How does a protein loop get a grip on a surface that mixes aromatic rings, exposed backbone and charges of both signs? Every polar group it buries gives up water and needs a partner in return. That is our problem as we fit a nanobody to a putative N-acetyltransferase from Rubrivivax. Every structure and binding outcome here is computed, and none is measured.

The target: MTQHTPPALEVRPARPEDRALVEAMMVPYLRGFGAEAPYPGLERYGSDARCTALLLWLDGAAGGFALLEQVDAGTTELVEFYVAAQHRHQGCGRRAAEAVFALRPGRWRVGVRQDNGPALVFWRAVLAGKPGLTVREHARPPAWIYEFDASF

The starting nanobody: QVQLVESGGGLVQAGGSLRLSCTASGYTLKYLTVAWYRQAPGKERELVAAITSGGSTNYADSVKGRFTISRDNTKNTVSLQMDSLKPEDTAVYYCNAEFVARQSGNIQDFWGQGTQVTVSS

Computed backbone of the complex, before any changes:
């Protein structure tokens, strides 16, 4: 049995027909933070050229999403990042994060809420695990801000 | 899309009371920090009162003891009760709702169109 084989991963922009998939995955994502309402302003991630939704496909099925915003001509910000619970083992989250960064070479900003201990552990591990990556960290409450140039 | 509509403004004599309401469509205010701001002619917009999703309140010193902010999640409404009104309270009052992104902590602000409050002497 090859039960330890990592799932196939594809990251691509969400199309208009993918909106329902993103909305469906938003439900468990937001519930993890105690919220039971749709994501406000999600429509921008299909109508505003500076706002991009990405789908994360794992073994041929939608397994997560990312919301990106263009801060300036050379800097992308990761606003939201979700990997479904059944995929959070065996390095899928890190692989997904790296694939997202690879789609937009250049400067990145990743904010992580200070009250989210598991996310802080995850992002610090992802960024520390890349040889040669210089990461600047500073506090801007309610978040820690990580800035780097992606060369994934 | 989150849309905020203010109501309850008008003309009132000094010492009187008004109750402003901010009603949202497109999202529940339950999960948002909601605030009232005001702007008098020739002045900068200033915070009047805020209420967090957890119910904690904050007031500008100039309105403490006279104004009360409250939320009614069943009506998707946040209200500002304004008692003992003074001519200095004359302004356009704006409802603001603030969503904090779950991963990044980025703040997304939503604003109403404002409602005029005029307090005559």
């Amino acid at each position: 049995m090859t039960q330890h084989t990592p799932p196939a991963l594809e990251v691509r922009p969400a199309r208009p027909e993918d909106r329902a998939l993103v909305e469906a995955m938003m439900v468990p994502y937001l519930r993890g933070f105690g919220a039971e309402a749709p994501y406000p302003g999600l429509e921008r991630y299909g109508s505003d050229a500076r706002c991009t939704a990405l789908l994360l496909w794992l073994d041929g099925a939608a397994g997560g999403f990312a919301l990106l915003e263009q801060v300036d001509a050379g800097t992308t910000e990761l606003v939201e990042f979700y990997v479904a619970a059944q995929h959070r083992h065996q390095g899928c989250g890190r692989r997904a994060a790296e694939a997202v960064f690879a789609l937009r070479p250049g400067r990145w900003r990743v904010g992580v809420r200070q009250d989210n201990g598991p996310a802080l552990v995850f992002w610090r591990a992802v960024l520390a695990g890349k040889p040669g990556l210089t990461v600047r960290e500073h506090a801007r409450p309610p978040a820690w801000i990580y800035e780097f140039d992606a060369s994934f | 899309q989150v849309q905020l509509v203010e109501s309850g403004g008008g003309l009132v004599q000094a010492g009187g009371s008004l109750r402003l309401s901010c009603t949202a469509s497109g999202y529940t205010l339950k999960y948002l920090t909601v605030a009232w701001y005001r702007q008098a002619p020739g002045k900068e917009r200033e915070l009047v009162a805020a209420i967090t999703s957890g119910g904690s309140t904050n007031y500008a010193d100039s309105v403490k003891g006279r104004f009360t902010i409250s939320r009614d999640n069943t009506k998707n409404t946040v209200s500002l009760q304004m008692d003992s009104l003074k001519p200095e309270d004359t302004a356009v009052y704006y409802c603001n709702a603030e969503f904090v992104a779950r991963q990044s902590g980025n703040i997304q602000d939503f604003w109403g169109q404002g409602t005029q409050v005029t307090v005559s002497s």

Numbering runs sequentially along each chain, without an antibody scheme. Mutations are always in the nanobody, and each mutant is compared with the parent, our best design so far.

## Phe99 to Val

We begin in CDR3, where Phe99 rests against target Tyr39 and Pro40. Our model estimates that Val diminishes binding. The mutant has no reliable pose, and a short side chain probably cannot replace the ring.

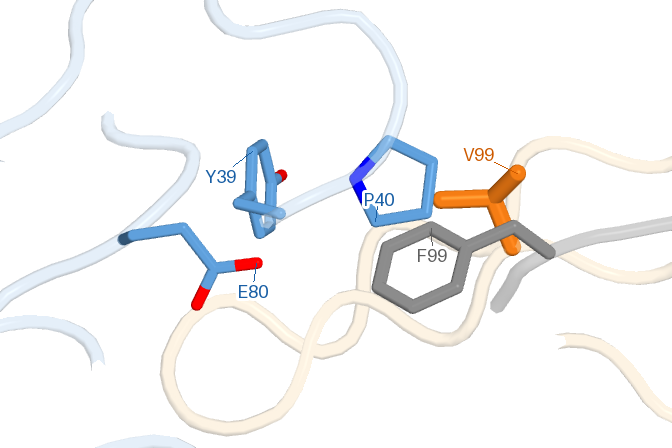
Phe99 to Val near target Tyr39 and Pro40, with the old side chain gray, the new one orange and the target blue. Each close-up shows one of several predicted models, with close polar atoms joined by dashes; some don't hold up in repeat predictions, and the text doesn't count them.

## Tyr31 to Arg, Ser104 to Arg, Gly105 to Pro, Phe110 to Trp

Tyr31 touches target Ala35 and Ala37, Ser104 hydrogen-bonds to target Val79, Gly105 grazes target Arg113 and Pro142, and Phe110 meets target Pro40. Together, the changes are predicted to hurt binding. No clear pose emerges, and we cannot single out a cause.

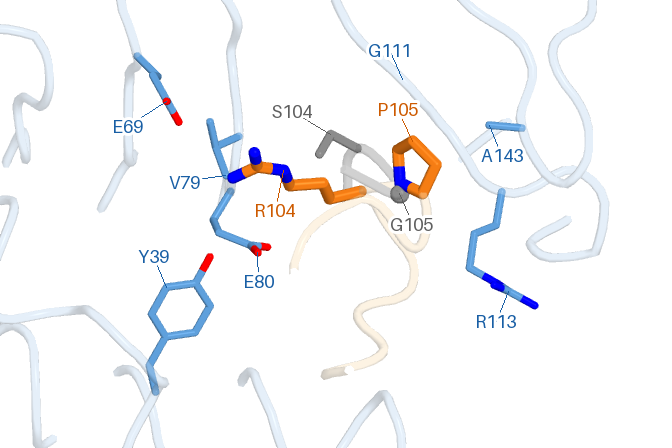
Ser104 to Arg and Gly105 to Pro near target Val79, Gly111 and Arg113.

## Ala101 to Gly

Ala101 only brushes target Tyr39, Val79, Glu80 and Arg113. Against the parent, Gly is predicted to make a poorer binder. Its placement is uncertain, and such faint contacts hardly explain the loss. Perhaps glycine loosens the loop.

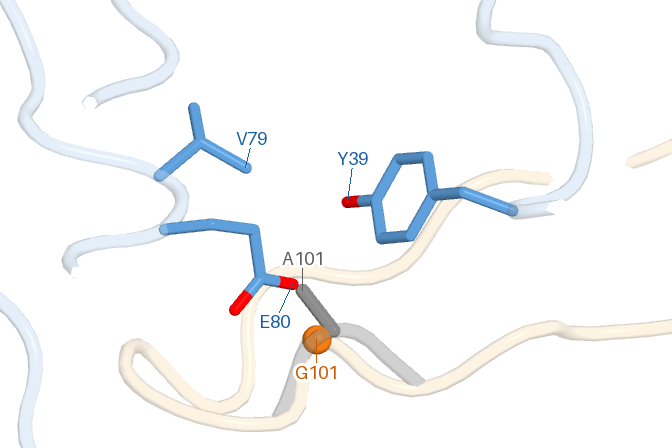
Ala101 to Gly near target Tyr39, Val79 and Glu80.

## Tyr31 to Gly, Arg102 to Gly, Ser104 to Phe, Gly105 to Leu

Here we revisit three positions and add Arg102, which lies against target Tyr29 and Phe33. Modelled binding goes down, with no dependable pose. Stripping two side chains while enlarging two others leaves several possible causes.

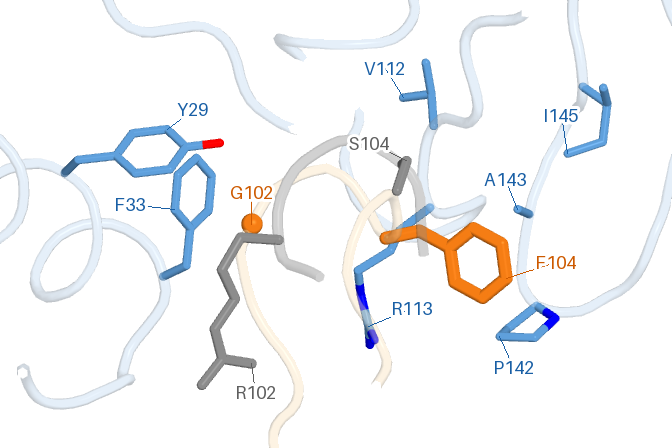
Ser104 to Phe and Arg102 to Gly near target Tyr29, Phe33 and Arg113.

## Phe99 to Leu

Back to the ring on target Tyr39 and Pro40. The computed effect of Leu is unfavorable, and the pose is unresolved. Since neither Val nor Leu substitutes, this patch seems to prefer a flat aromatic face.

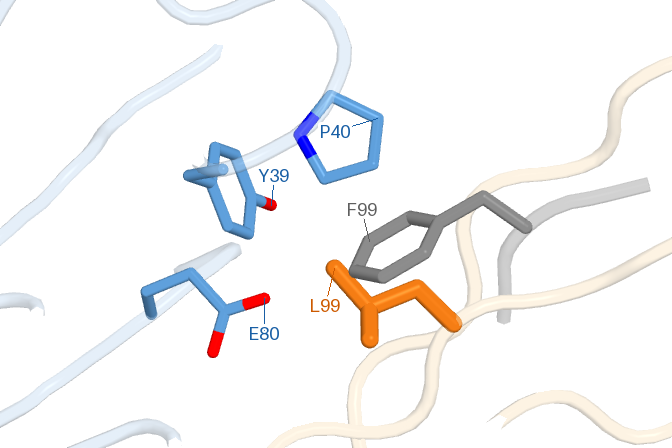
Phe99 to Leu near target Tyr39 and Pro40.

## Gln108 to Trp

Gln108 hydrogen-bonds to the backbone of target Pro40. Our model estimates that Trp weakens binding. It finds no convincing pose, possibly because the indole is too bulky here.

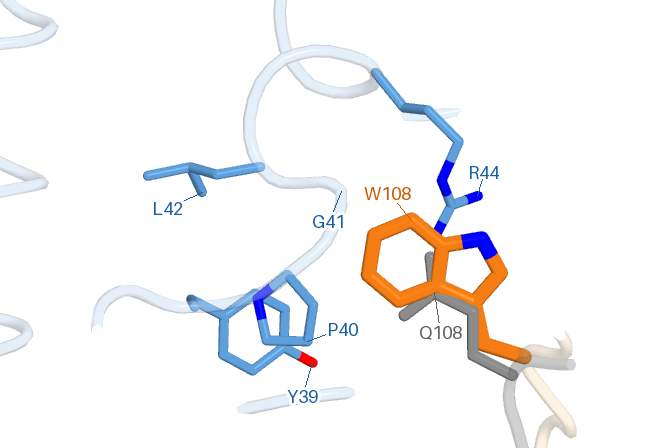
Gln108 to Trp, laid onto the parent's pose, near target Pro40 and Arg44.

## Arg102 to Leu

Arg102 contacts target Tyr29 and Phe33, and its backbone bonds to target Glu80, but its charge sits near target Arg113. The change to Leu is predicted to help binding. Leu keeps those contacts and adds target Leu30, so it probably suits this greasy pocket while relieving repulsion. Elsewhere, binder Tyr27 gains a hydrogen bond to the backbone of target Glu36, and binder Tyr31 leaves target Ala37. This mutant becomes the parent.

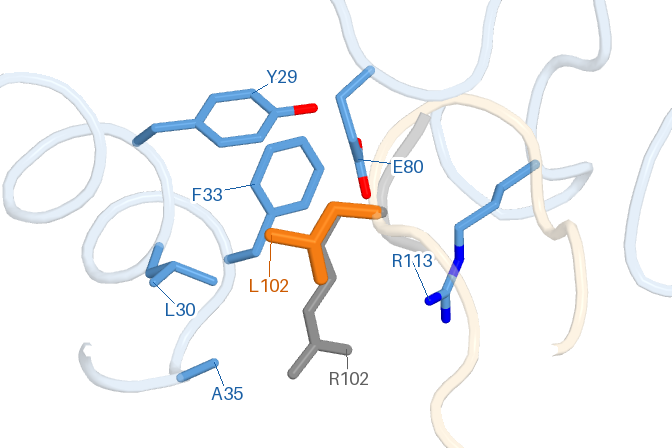
Arg102 to Leu near target Tyr29, Leu30, Phe33 and Arg113.

## Gly105 to Tyr

Gly105 skims target Arg113, Pro142 and Ala143. With Tyr, we get a far poorer predicted binder than the parent, and no trustworthy pose. The loop may need glycine's small size or its unusual backbone angles.

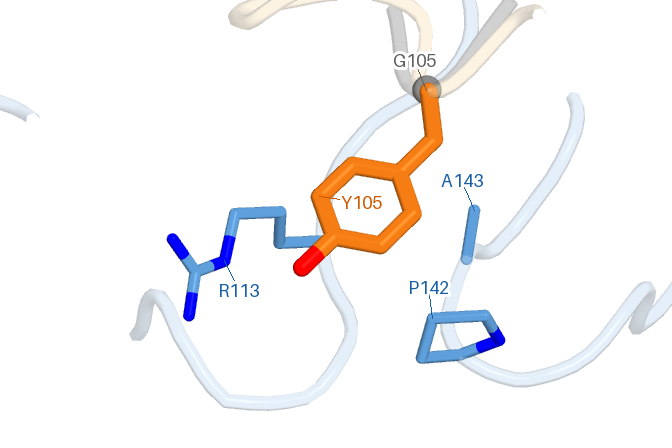
Gly105 to Tyr near target Arg113, Pro142 and Ala143.

## Asn106 to Lys

In the parent, Asn106 hydrogen-bonds to target Glu77 and Arg140. With Lys, computed binding goes up. The Arg140 bond disappears, but Lys forms salt bridges with target Glu69 and Glu77. A long, positive side chain plausibly complements this acidic pair, and we carry it forward.

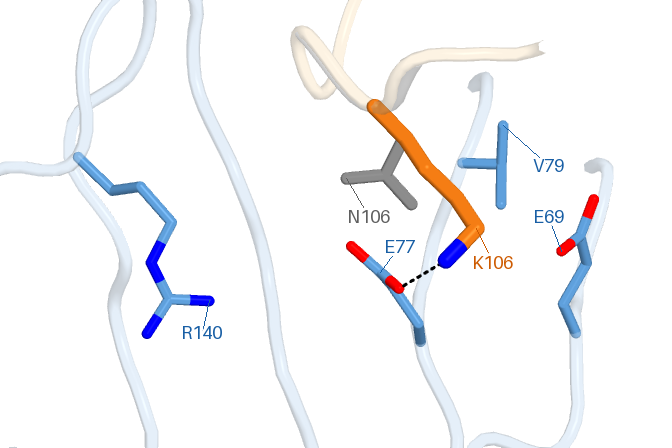
Asn106 to Lys near target Glu69, Glu77 and Arg140.

## Val100 to Leu

Val100 makes only glancing contact with target Arg113 and Pro142. The predicted effect of Leu is roughly neutral. It does settle against Pro142, but that apparently adds little, so Val stays.

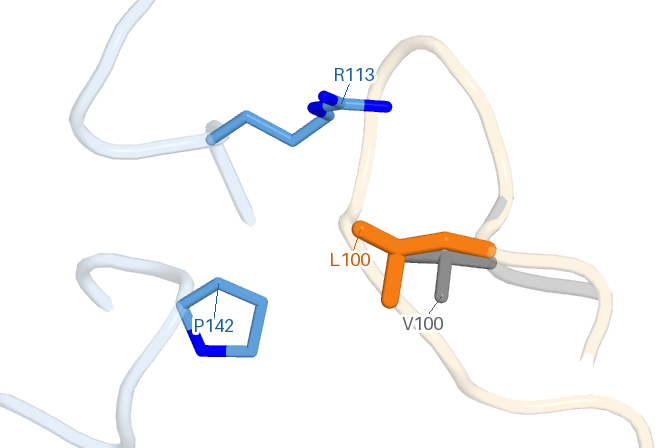
Val100 to Leu near target Arg113 and Pro142.

## Val100 to Trp, Ala101 to Ile, Leu102 to Ser, Gln103 to Phe

The first two residues touch lightly, Leu102 occupies its pocket, and Gln103 hydrogen-bonds to target Glu80, Gly111, Arg113 and Trp123. Our model estimates that this set sharply diminishes binding. No pose is credible. Losing the leucine's packing and the glutamine's amide could both matter, but neither is isolated.

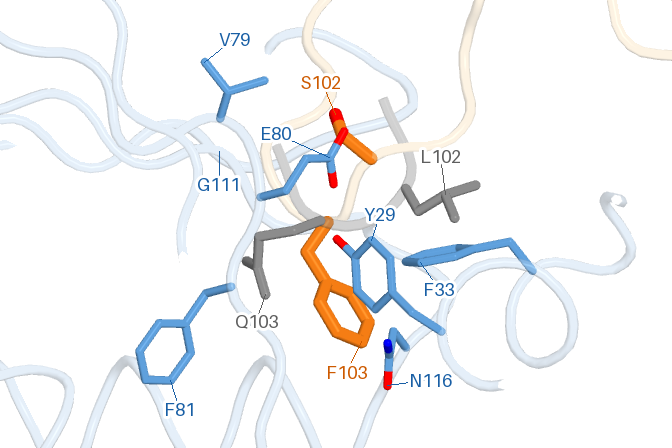
Gln103 to Phe and Leu102 to Ser near target Tyr29, Phe33, Glu80 and Gly111.

## Tyr31 to Phe

Over in CDR1, Tyr31 now lies along target Ala35 and Glu36. The change to Phe is predicted to be about neutral for binding. Both contacts persist, though binder Thr28 slips off Glu36. The hydroxyl looks dispensable, and the parent stands.

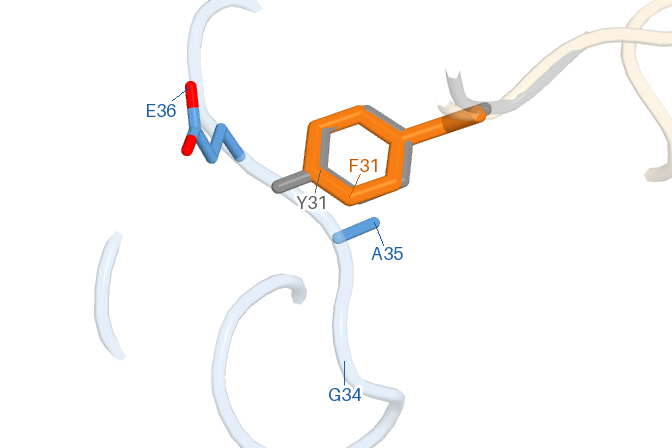
Tyr31 to Phe near target Gly34, Ala35 and Glu36.

## Leu102 to Asp

Leu102 nestles among target Tyr29, Leu30 and Phe33. Against the parent, Asp is predicted to leave a much poorer binder. It keeps the backbone bond to target Glu80, but loses Leu30 and puts a negative charge near that same glutamate. With Arg also trailing Leu, we infer that the pocket prefers an uncharged, hydrophobic occupant.

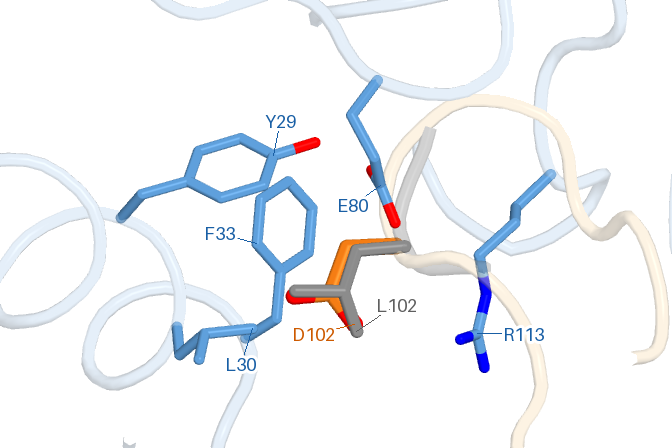
Leu102 to Asp near target Tyr29, Leu30, Phe33 and Glu80.

## Gln108 to Leu

Gln108 now hydrogen-bonds to target Arg44 as well as the Pro40 backbone. With Leu, modelled binding stays about where it was. Both bonds go, leaving faint contacts and small shifts elsewhere. So the earlier trouble with Trp more likely reflects size than lost bonds. We keep Gln.

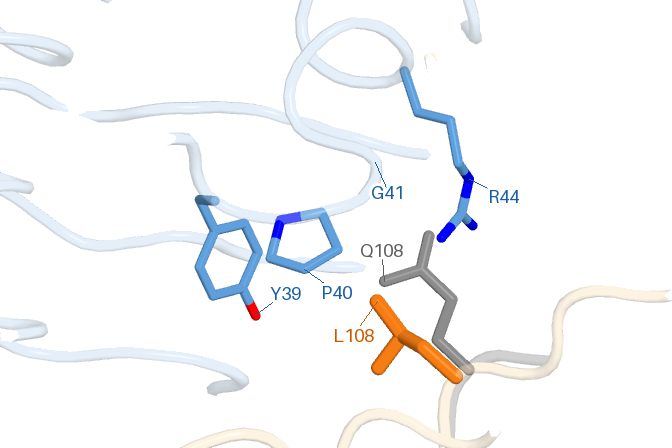
Gln108 to Leu near target Tyr39, Pro40 and Arg44.

## Tyr31 to Trp

We return to Tyr31, against target Ala35 and Glu36. The computed effect of Trp is essentially neutral. The larger ring also reaches target Gly34, but this spot seems to accept all three aromatics about equally. The parent is unchanged.

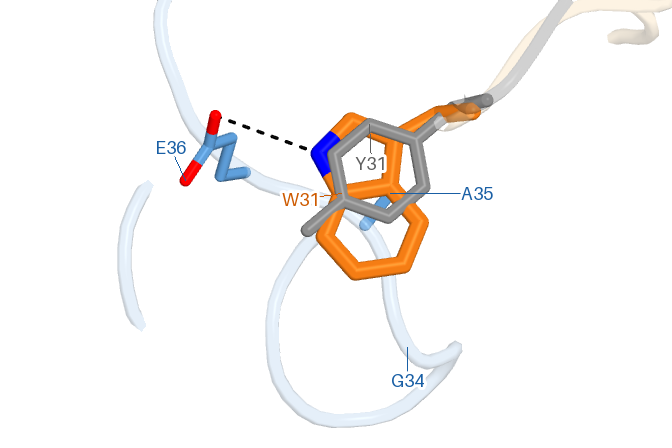
Tyr31 to Trp near target Gly34, Ala35 and Glu36.

## Lys30 to Gly, Gln103 to Asp, Ser104 to Val, Gly105 to Asp

Lys30 grazes target Glu36, Gln103 and Ser104 hydrogen-bond around target Val79 and Glu80, and Gly105 passes close to target Pro142. Our model estimates a steep drop in binding, with no settled pose. New acids near Glu80 and lost side-chain hydrogen bonds are plausible causes that we cannot separate.

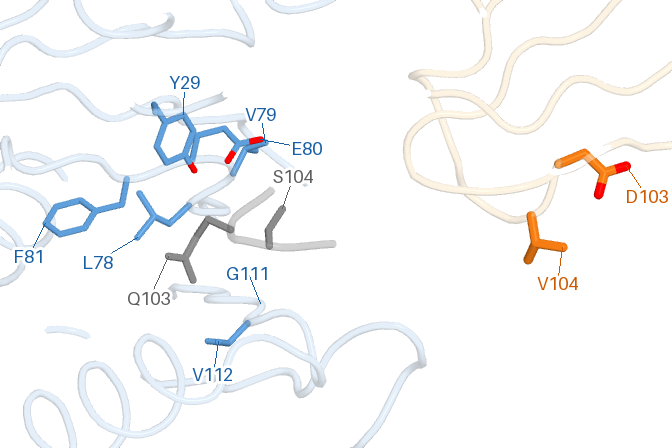
Gln103 to Asp and Ser104 to Val, laid onto the parent's pose, near target Val79, Glu80 and Gly111.

## Thr28 to Lys, Tyr31 to Phe, Thr33 to Asn, Gly54 to Asp

Thr28 touches target Glu36, Tyr31 touches target Ala35 and Glu36, and Thr33 and Gly54 have no lasting target contact. The combination is predicted to help binding. Lys28 adds a salt bridge to Glu36, Phe31 keeps the old contacts, and Asn33 and Asp54 make no steady ones. Binder Lys106 gains target Val79, while binder Tyr27 loses target Pro38. The salt bridge is an appealing explanation, especially as Phe31 alone is neutral, but no mutant isolates it. We keep all four.

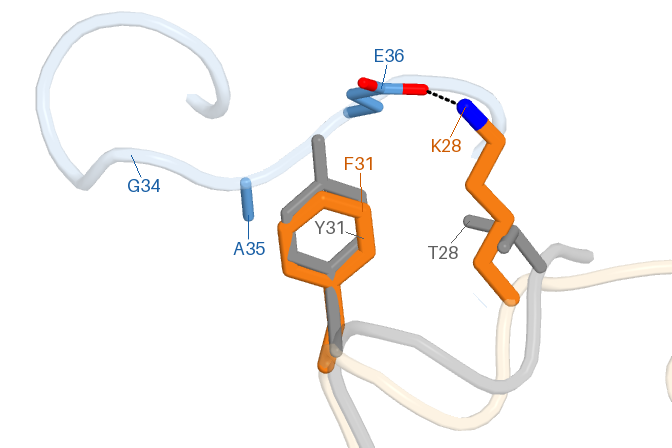
Tyr31 to Phe and Thr28 to Lys near target Gly34, Ala35 and Glu36.

## What this target wants

That mutant, which also inherits Leu102 and Lys106, is our overall best. It is predicted to bind far better than the starting nanobody, though the modelled interface is only moderately confident.

The final sequence: QVQLVESGGGLVQAGGSLRLSCTASGYKLKFLNVAWYRQAPGKERELVAAITSDGSTNYADSVKGRFTISRDNTKNTVSLQMDSLKPEDTAVYYCNAEFVALQSGKIQDFWGQGTQVTVSS

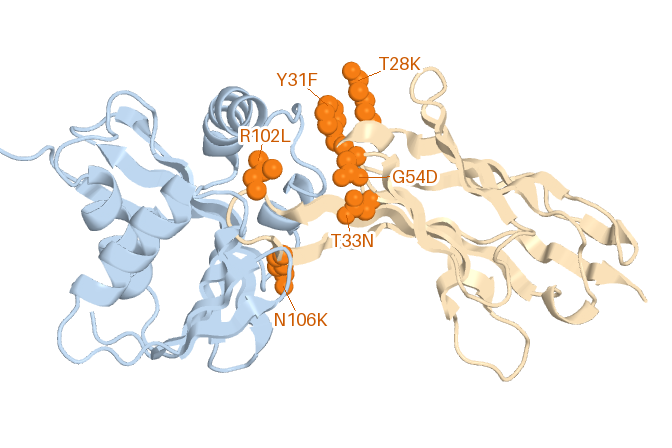
The final complex, with the target pale blue, the nanobody pale orange and side chains that differ from the start as orange spheres.

The predictions favor an interface carried by CDR3: an aromatic ring at binder position 99 against target Tyr39 and Pro40, hydrophobic Leu102 among target Tyr29, Leu30 and Phe33, and positive Lys106 beside target Glu69 and Glu77. Binder Gln103 and Ser104 hydrogen-bond to the target's strands and look worth keeping, although they change only in combinations. In CDR1, any of the three aromatics serves at 31, and a lysine at 28 may help by pairing with target Glu36.

The predictions disfavor charge at binder position 102, smaller aliphatic residues at 99, glycine at 101, and bulky rings at 105 or 108. Extra contact alone, as at 31 and 100, brings no clear predicted gain, while the single mutations that help match the local chemistry: hydrocarbon in the greasy pocket, and positive charge beside the acids.